# Designing a nanobody against a DUF4259 protein

The target is a DUF4259 domain-containing protein from Bacillales.

Target sequence: MGSWGKASLESDEGLDVLEALIKYVVDRESVKLKDLITHYRELGLLSEDPEEEDYLYDNTAIALAEIVCAYIENGKTKYEELSGLKEIVWETEELLELKQLVQQVLDNKGGERELYELREDDSDWMKHMENVIRILSKRI

Starting nanobody, numbered sequentially along the chain: QLQLVESGGGLVQAGGSMRLSCAASGTTGRLYWGWHRQAPGKQRELVAKIGLVGIEYDDSVKGRFTISRDNTKNTVYLQMNSLKVEDTAVYYCAARDVKSPEEEYWGQGTQVTVSS

A model of the two together, with the target as the first chain:
Amino acid sequence: MGSWGKASLESDEGLDVLEALIKYVVDRESVKLKDLITHYRELGLLSEDPEEEDYLYDNTAIALAEIVCAYIENGKTKYEELSGLKEIVWETEELLELKQLVQQVLDNKGGERELYELREDDSDWMKHMENVIRILSKRI
Amino acid sequence: QLQLVESGGGLVQAGGSMRLSCAASGTTGRLYWGWHRQAPGKQRELVAKIGLVGIEYDDSVKGRFTISRDNTKNTVYLQMNSLKVEDTAVYYCAARDVKSPEEEYWGQGTQVTVSS
């Protein structure tokens, strides 16, 4: 078990995020980012404490950000199971929140983030994380 | 320390069914689970995995095998239907606490033998 790529969507944790989204958006063409964040918290995939140092929660935040980035750049993801979802609607504050959750992993905020510790020497991961932050910033 | 104990293996005729179980002890946390197998002379390969929401199967077992879990018993199952001789292997349970990506635990394995 583990990861098979640089993206958080390419991991066991990413499969949980993707499957939860697929189930949530069945029969929906549009969803609000605020509601997705709440849903992931209710499922126990994301913490109520945004700064909590946790491998699962950090991967969930990054995987959700990767999905949002796909909608910012392309209006869709590469996942056929999500082809019915035409848009994710967000307020700037929600994108800023998501950016901060991703940035704190890249910064190893708190000093004990296991995902950062496992990936800090992987230059492709670092570039990926910087790219996620860059894309989110386009709409803030 | 997480400990895993597999059960349910044995001998079965091709076309038959078998259910494997794996019980975990020594943890109160949430687990990611997997079943792996190793045929004689081959490398260990993933068969199925189950997360908090997601499930994934190797292509060779899709439609025939089903992974499931019972969180109240800290147990994962593998239901194997339409068994083939090539499914013969030692089957291993694996588990990892969702908070501890570096600490993957393995059972001792259970033999599944499919005869023609």
């Amino acid at each position: 078990m583990g990861s098979w790529g640089k993206a958080s969507l390419e991991s066991d944790e990413g499969l949980d995020v993707l499957e939860a989204l697929i189930k949530y958006v069945v029969d929906r063409e549009s969803v609000k980012l605020k509601d997705l964040i709440t849903h992931y918290r209710e499922l126990g995939l994301l913490s109520e404490d945004p700064e909590e140092e946790d491998y699962l929660y950090d991967n969930t935040a990054i995987a959700l950000a990767e999905i949002v980035c796909a909608y910012i750049e392309n209006g869709k993801t590469k996942y056929e199971e999500l082809s019915g979802l035409k848009e994710i609607v967000w307020e700037t504050e929600e994108l800023l929140e998501l950016k901060q959750l991703v940035q704190q992993v890249l910064d190893n905020k708190g000093g004990e983030r296991e995902l950062y510790e496992l990936r800090e020497d992987d230059s492709d991961w670092m570039k990926h994380m910087e790219n996620v932050i860059r894309i989110l910033s386009k709409r803030i | 320390q997480l400990q895993l104990v597999e059960s349910g293996g044995g001998l079965v005729q091709a076309g038959g069914s078998m259910r494997l179980s794996c019980a975990a002890s020594g943890t109160t946390g949430r687990l990611y689970w997997g079943w792996h197998r190793q045929a004689p002379g081959k490398q260990r390969e993933l068969v199925a995995k189950i997360g908090l929401v997601g499930i994934e199967y190797d292509d060779s077992v899709k439609g025939r095998f089903t992974i499931s879990r019972d969180n109240t018993k800290n147990t994962v199952y593998l239901q194997m239907n339409s068994l083939k001789v090539e499914d013969t292997a030692v089957y291993y349970c694996a588990a990892r606490d969702v908070k501890s990506p570096e600490e993957e635990y393995w059972g001792q394995g259970t033999q599944v033998t499919v005869s023609s």

Structures and outcomes alike are computed, so each verdict comes from a model rather than an experiment.

## The binder's CDR2 and CDR3 loops

Problem: What follows from two conservative changes to the starting binder, p.Val53Ile in CDR2 and p.Lys99Arg in CDR3?

Solution: The design ranks about the same, and the start remains the running best. Ile53 keeps the backbone hydrogen bond to target Asp16 and the contacts with Glu19 and Ala20, while trading packing against Asp16 for Leu43 and Leu45. Arg99 rests against target Asp54 without the salt bridges lysine makes to Glu52 and Asp54. These effects may cancel, or both may be small.

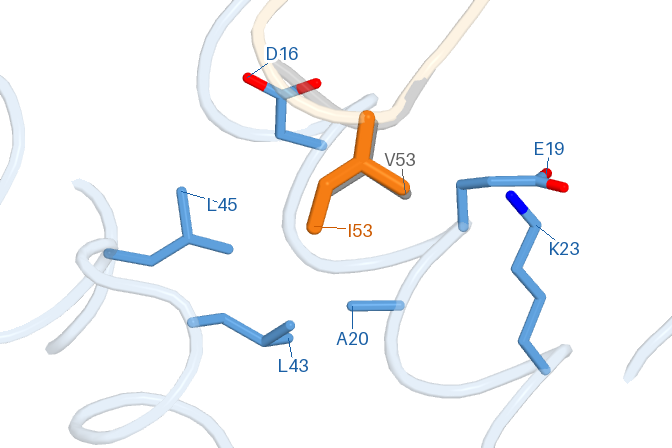
The p.Val53Ile change, with the old side chain gray, the new one orange, and target residues including Asp16, Leu43 and Leu45 blue. Dashes in these pictures mark polar contacts in a single prediction; the description keeps to bonds found in a majority of the models.

Problem: How does the binder fare with p.Val98Thr and p.Glu102Leu, both in CDR3?

Solution: This is a predicted gain, and the design becomes the running best. Binder Glu102 lies close to the similarly charged target Glu114. Leucine removes that charge, keeps contact with target Leu118 and adds Tyr55. Thr98 only grazes target Leu56, against which valine packs. Relief of repulsion is a plausible cause, though neither change is tested alone.

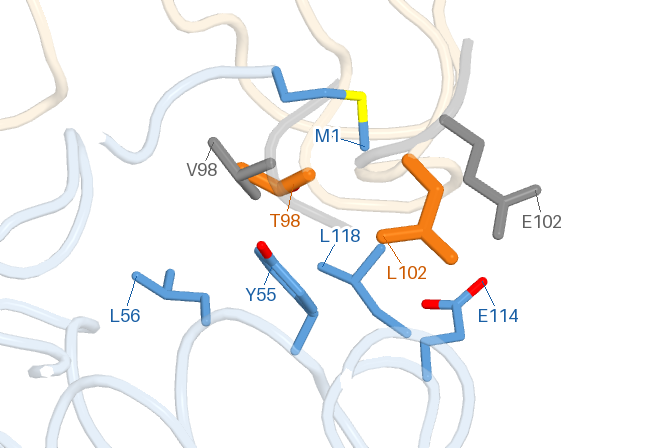
The p.Glu102Leu and p.Val98Thr changes beside target Tyr55, Leu56, Glu114 and Leu118.

Problem: What happens when p.Pro101Gly replaces a rigid CDR3 residue with a flexible one?

Solution: The ranking hardly moves, so proline stays. Its ring lies against target Tyr55 and Glu114. Glycine gives up that packing, but its backbone and binder Ser100 both hydrogen-bond to Glu114, which may compensate.

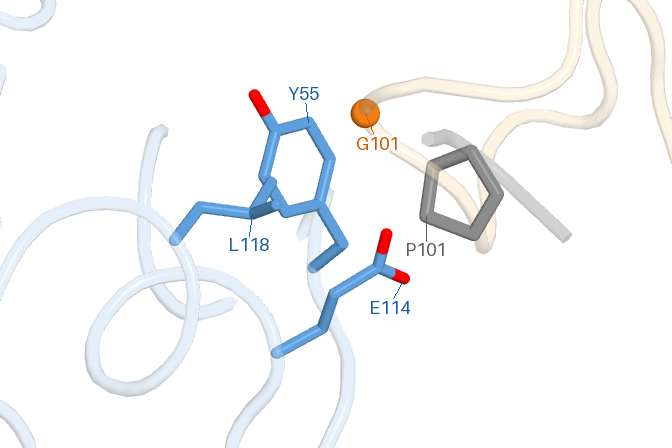
The p.Pro101Gly change with target Tyr55, Glu114 and Leu118.

Problem: Where does a design with p.Val53Asn in CDR2 and p.Leu102Trp in CDR3 rank?

Solution: It ranks far lower than the running best, and both changes are dropped. Asn53 holds on to target Asp16 but loses valine's packing against the helix at Glu19 and Ala20. Trp102 keeps target Leu118 and exchanges Tyr55 for Glu117. A polar residue may suit position 53 poorly, but the bulky tryptophan could also be responsible.

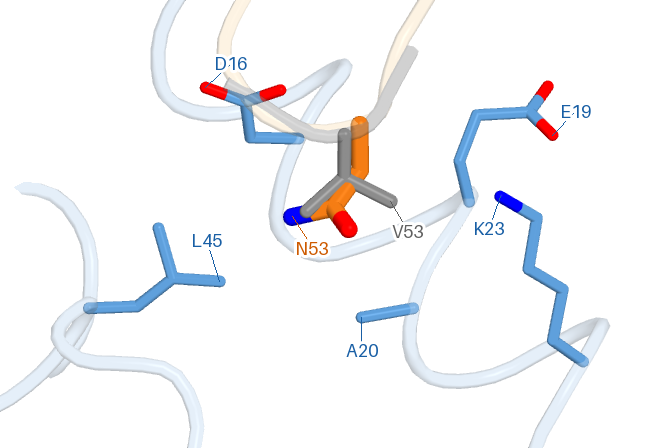
The p.Val53Asn change near target Asp16, Glu19 and Ala20.

## Around target Asp12, Glu13 and Asp16

Problem: What does a positive charge in CDR1, from p.Tyr32Arg, do?

Solution: It is predicted to weaken binding, so tyrosine is retained. Binder Tyr32 lies against target Asp12, Glu13 and Asp16 and hydrogen-bonds to Asp16. Arginine forms salt bridges with Glu13 and Asp16 but no longer packs against Asp16. Even on this acidic surface, the fit of the ring seems to be worth more than added charge pairing.

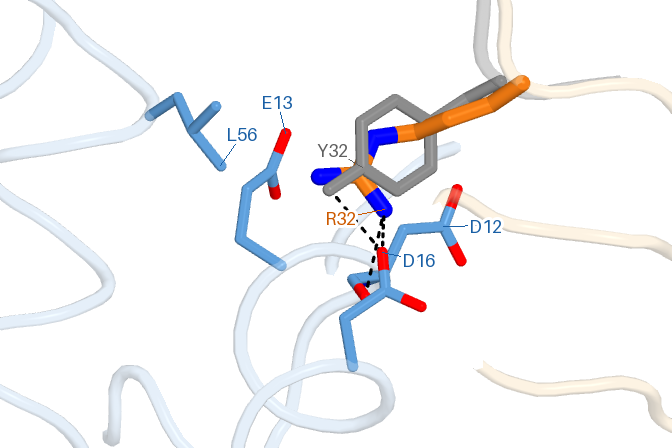
The p.Tyr32Arg change facing target Asp12, Glu13 and Asp16.

Problem: How does the model respond to p.Val53Asp in CDR2?

Solution: The predicted loss is large, and the change is discarded. The binder adopts a different pose, with Asp53 forming a salt bridge and a hydrogen bond to target Lys6 while lying near the negative Glu10. Valine's site includes target Asp16 and Glu19, which probably repel a carboxylate.

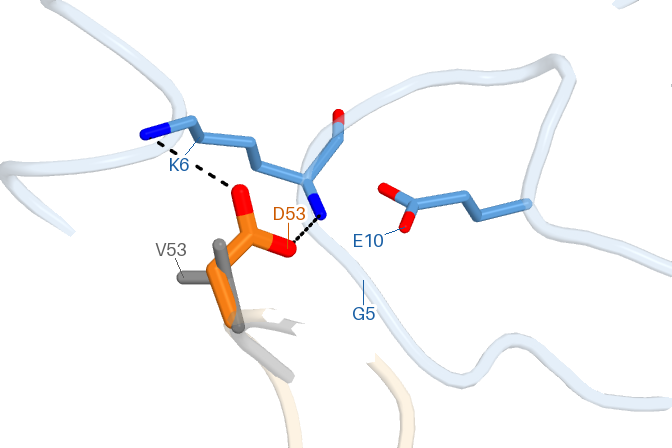
The p.Val53Asp change near target Gly5, Lys6 and Glu10, with the old binder laid onto the new pose.

Problem: What comes of exchanging charge for an aromatic ring in CDR3 with p.Arg96Phe?

Solution: By the model, this design is less likely to bind, and arginine stays. Binder Arg96 forms salt bridges with target Asp12 and Glu13, whereas phenylalanine simply rests against target Met1. Binder Pro101 and Leu102 also lose packing against target Glu114 and Tyr55, respectively. The acidic pair appears to need its positive partner.

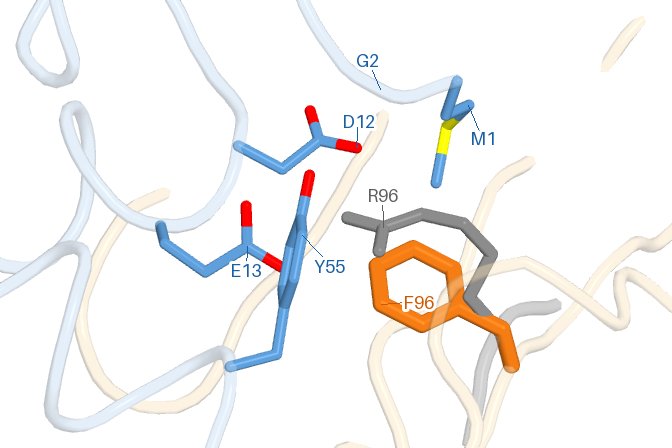
The p.Arg96Phe change with target Met1, Asp12 and Glu13.

## The target loop at Tyr55 and Leu56, and its surroundings

Problem: Does p.Leu102Lys in CDR3 move the ranking?

Solution: It stays about level, and the running best keeps leucine. Lys102 touches target Leu118 but not Tyr55, while binder Thr98 and Pro101 pick up packing against target Leu56 and Leu118, respectively. Lysine's long hydrocarbon stem may stand in for leucine, and it brings no negative charge toward target Glu114.

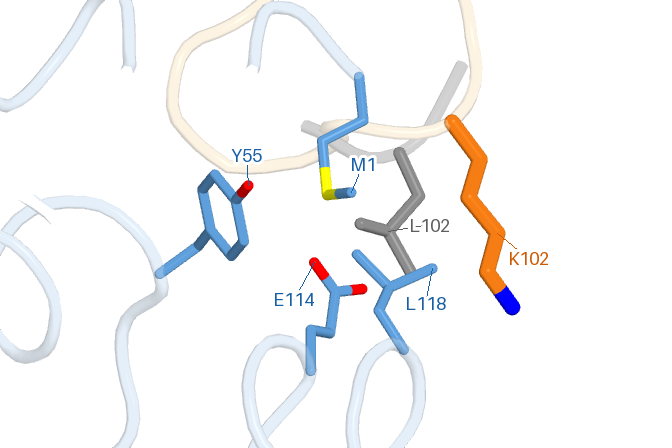
The p.Leu102Lys change beside target Tyr55, Glu114 and Leu118.

Problem: What is the effect of a longer polar side chain in CDR3, from p.Thr98Gln?

Solution: The design ranks far lower and is set aside. Glutamine makes fuller contact with target Leu56 than threonine does. However, binder Lys99 loses its salt bridge to target Asp54, and binder Tyr32 its packing against target Asp16. The longer side chain may unsettle the surrounding fit.

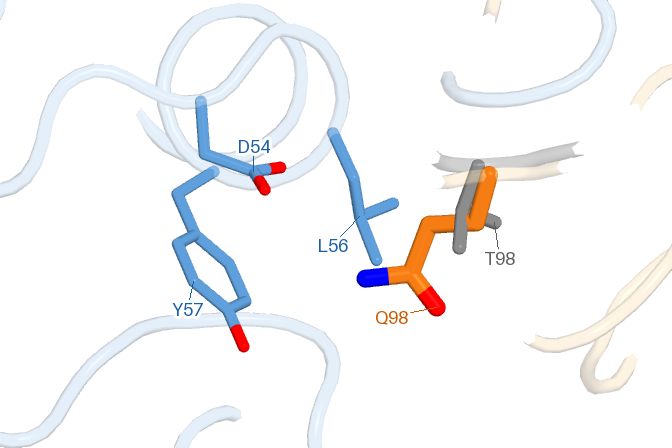
The p.Thr98Gln change near target Asp54, Leu56 and Tyr57.

Problem: How does p.Leu52Met in CDR2 compare with the running best?

Solution: The two are roughly tied, so leucine remains. Methionine preserves the backbone hydrogen bond to target Asp16 and the contact with Leu45, and packs against Asp16 in place of Leu56. Either hydrophobic side chain seems able to fill this space.

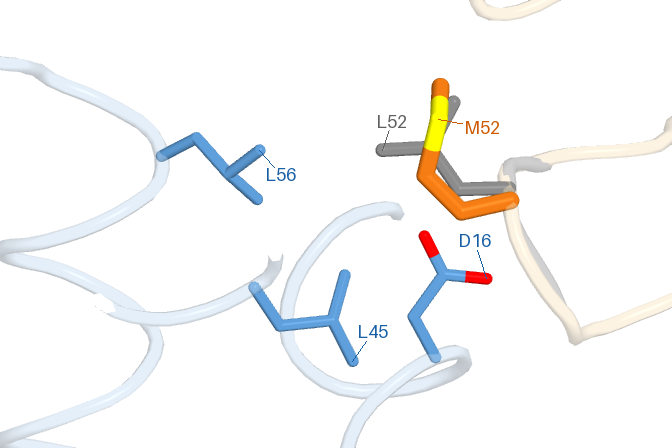
The p.Leu52Met change among target Asp16, Leu45 and Leu56.

Problem: What if p.Arg96Asn and p.Pro101Arg together move an arginine along CDR3?

Solution: The result is a predicted loss, and neither change is kept. Asn96 loses the salt bridges to target Asp12 and Glu13 and only brushes Met1. Arg101 takes over those bridges and hydrogen-bonds to the target backbone at Met1 and Gly2, while binder Leu102 loses target Tyr55. This suggests that where the charge comes from matters, although the two changes cannot be separated.

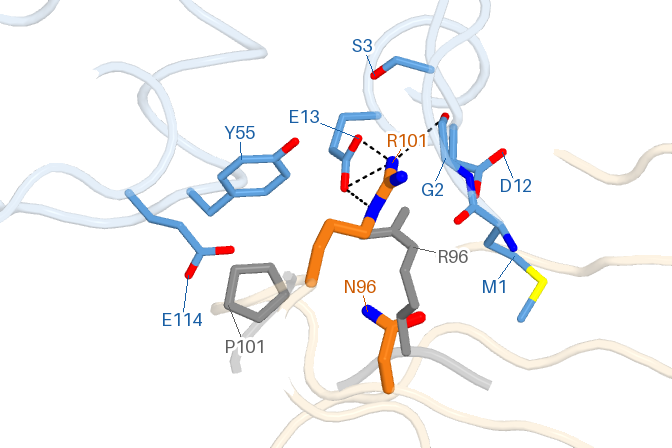
The p.Pro101Arg and p.Arg96Asn changes with target Met1, Gly2, Asp12 and Glu13.

Problem: What does removing a CDR3 side chain through p.Thr98Gly do?

Solution: It is predicted to weaken binding greatly, so threonine stays. Gly98 makes only glancing contact with target Glu13, Tyr55 and Leu56. Binder Arg30 leaves the backbone of target Gly44 for Asp54 and Leu56, and binder Leu52 and Leu102 lose some packing. Since threonine itself scarcely reaches the target, its role may be to hold the loop in shape.

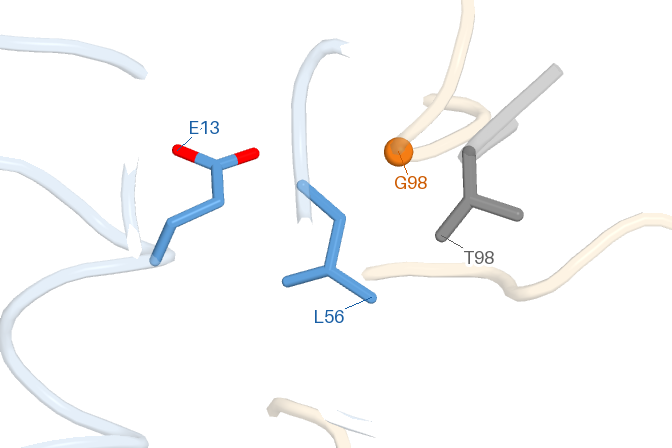
The p.Thr98Gly change near target Glu13 and Leu56.

Problem: How does the binder do with p.Lys49Val in CDR2 and p.Pro101Trp in CDR3?

Solution: It ranks lower, leaving the running best in place. Val49 touches target Met1 but cannot replace lysine's salt bridge to Asp12. Trp101 lies against target Tyr55 and Leu118, and its backbone hydrogen-bonds to Glu114. The missing salt bridge is a reasonable suspect, though tryptophan may contribute.

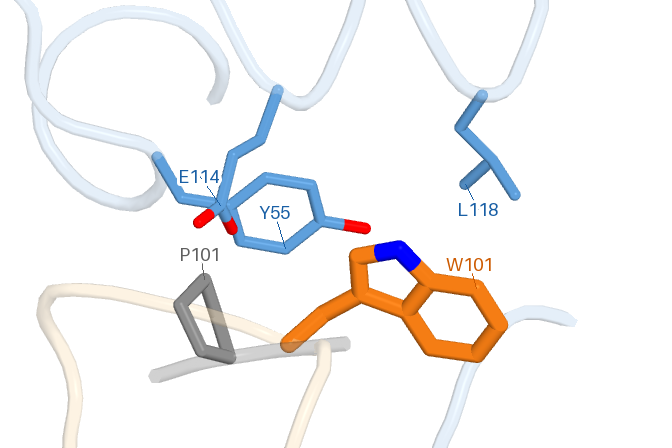
The p.Pro101Trp change beside target Tyr55, Glu114 and Leu118.

## The target helices at Asp16 and Glu114

Problem: What happens when p.Gly54Phe puts a large ring into CDR2?

Solution: The change is predicted to strengthen binding, and this design becomes the running best. Glycine offers only a backbone hydrogen bond to target Asp16. Phenylalanine keeps it and packs against target Asp12, Leu15, Asp16 and Glu19, while binder Leu52 gains packing against Asp16. The ring probably helps by covering the target leucine and the carbon portions of the acidic side chains.

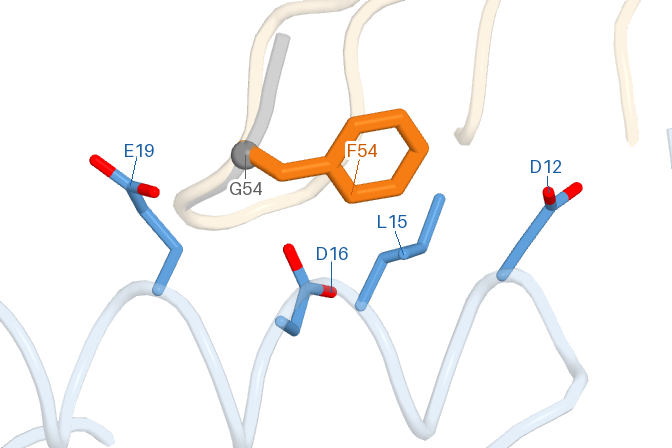
The p.Gly54Phe change with target Asp12, Leu15, Asp16 and Glu19.

Problem: What about adding a methyl group at another CDR2 glycine, with p.Gly51Ala?

Solution: The model finds this design far less likely to bind, and glycine is retained. Either residue only skims target Asp16, so direct contacts do not explain the result. Binder Tyr32 and Leu52 both lose packing against Asp16, hinting that the loop needs glycine's small size or backbone freedom.

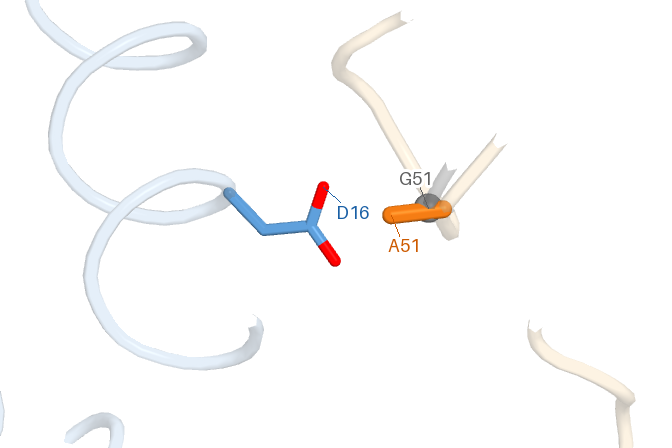
The p.Gly51Ala change next to target Asp16.

Problem: Where does p.Pro101Ala in CDR3 leave the design?

Solution: Predicted binding is essentially unchanged, and proline stays. Alanine keeps contact with target Tyr55 and replaces packing against Glu114 with a backbone hydrogen bond. Binder Ser100 also bonds to Glu114, perhaps offsetting contacts lost by binder Leu52 and Leu102.

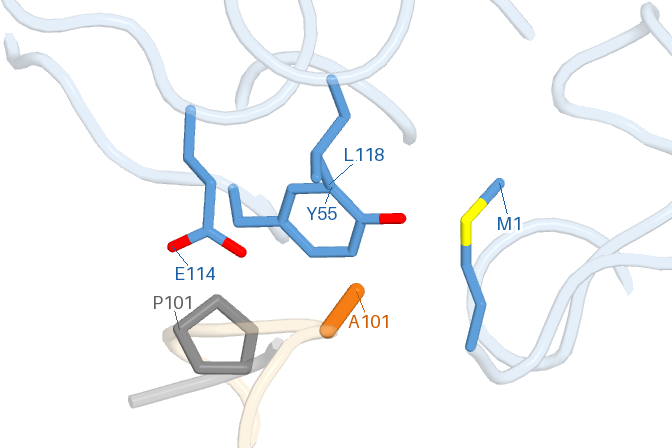
The p.Pro101Ala change near target Tyr55, Glu114 and Leu118.

Problem: What is the combined effect of p.Leu52Val and p.Phe54Tyr in CDR2?

Solution: They bring a large predicted loss and are not carried forward. Both positions keep their backbone hydrogen bonds to target Asp16. The shorter Val52 still packs against target Leu45 but not Asp16 or Leu56, and Tyr54 loses target Asp12. The cause could be valine's shorter reach, tyrosine's hydroxyl, or both.

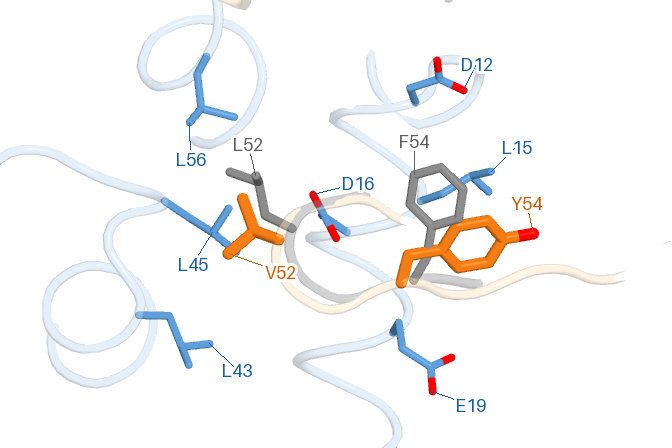
The p.Phe54Tyr and p.Leu52Val changes with target Asp12, Leu15, Asp16, Leu45 and Leu56.

## The whole interface

The best design overall carries p.Gly54Phe, p.Val98Thr and p.Glu102Leu. It ranks far higher than the start, and its interface is predicted with confidence.

Final sequence: QLQLVESGGGLVQAGGSMRLSCAASGTTGRLYWGWHRQAPGKQRELVAKIGLVFIEYDDSVKGRFTISRDNTKNTVYLQMNSLKVEDTAVYYCAARDTKSPLEEYWGQGTQVTVSS

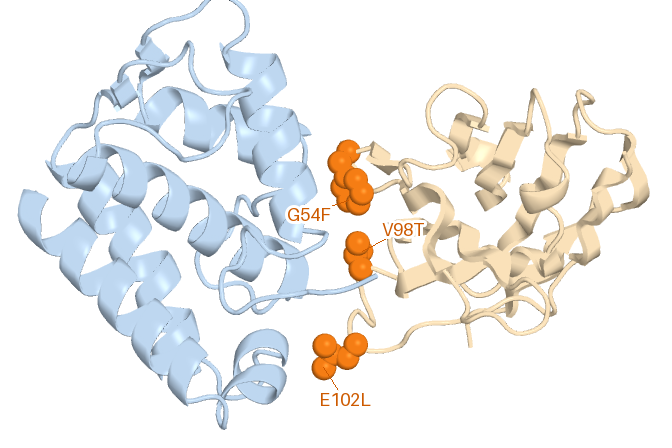
The final complex, with the target pale blue, the binder pale orange, and side chains that differ from the start as orange spheres.

The predictions favor a binder built around target Asp16, which takes hydrogen bonds from binder Tyr32 and the backbone of positions 52 to 54. Those CDR2 positions do best with hydrophobic side chains: leucine or methionine at 52, valine or probably isoleucine at 53, and phenylalanine at 54, with glycine kept at 51.

Positive charge is favored at binder Arg96, facing target Asp12 and Glu13, and probably at binder Lys49. Binder Lys99 pairs with target Asp54, and binder Arg30 bonds to the backbone of target Gly44. In CDR3, position 98 appears to need a small branched residue such as threonine, 101 accepts proline, glycine or alanine, and 102 accepts leucine or lysine against target Leu118.

The predictions argue against aspartate at binder position 53, arginine at 32, alanine at 51, glutamine or glycine at 98, and removing Arg96. With less certainty, because they are tested only in pairs, they also disfavor glutamate or tryptophan at 102, asparagine at 53, valine at 49 or 52, and tyrosine at 54.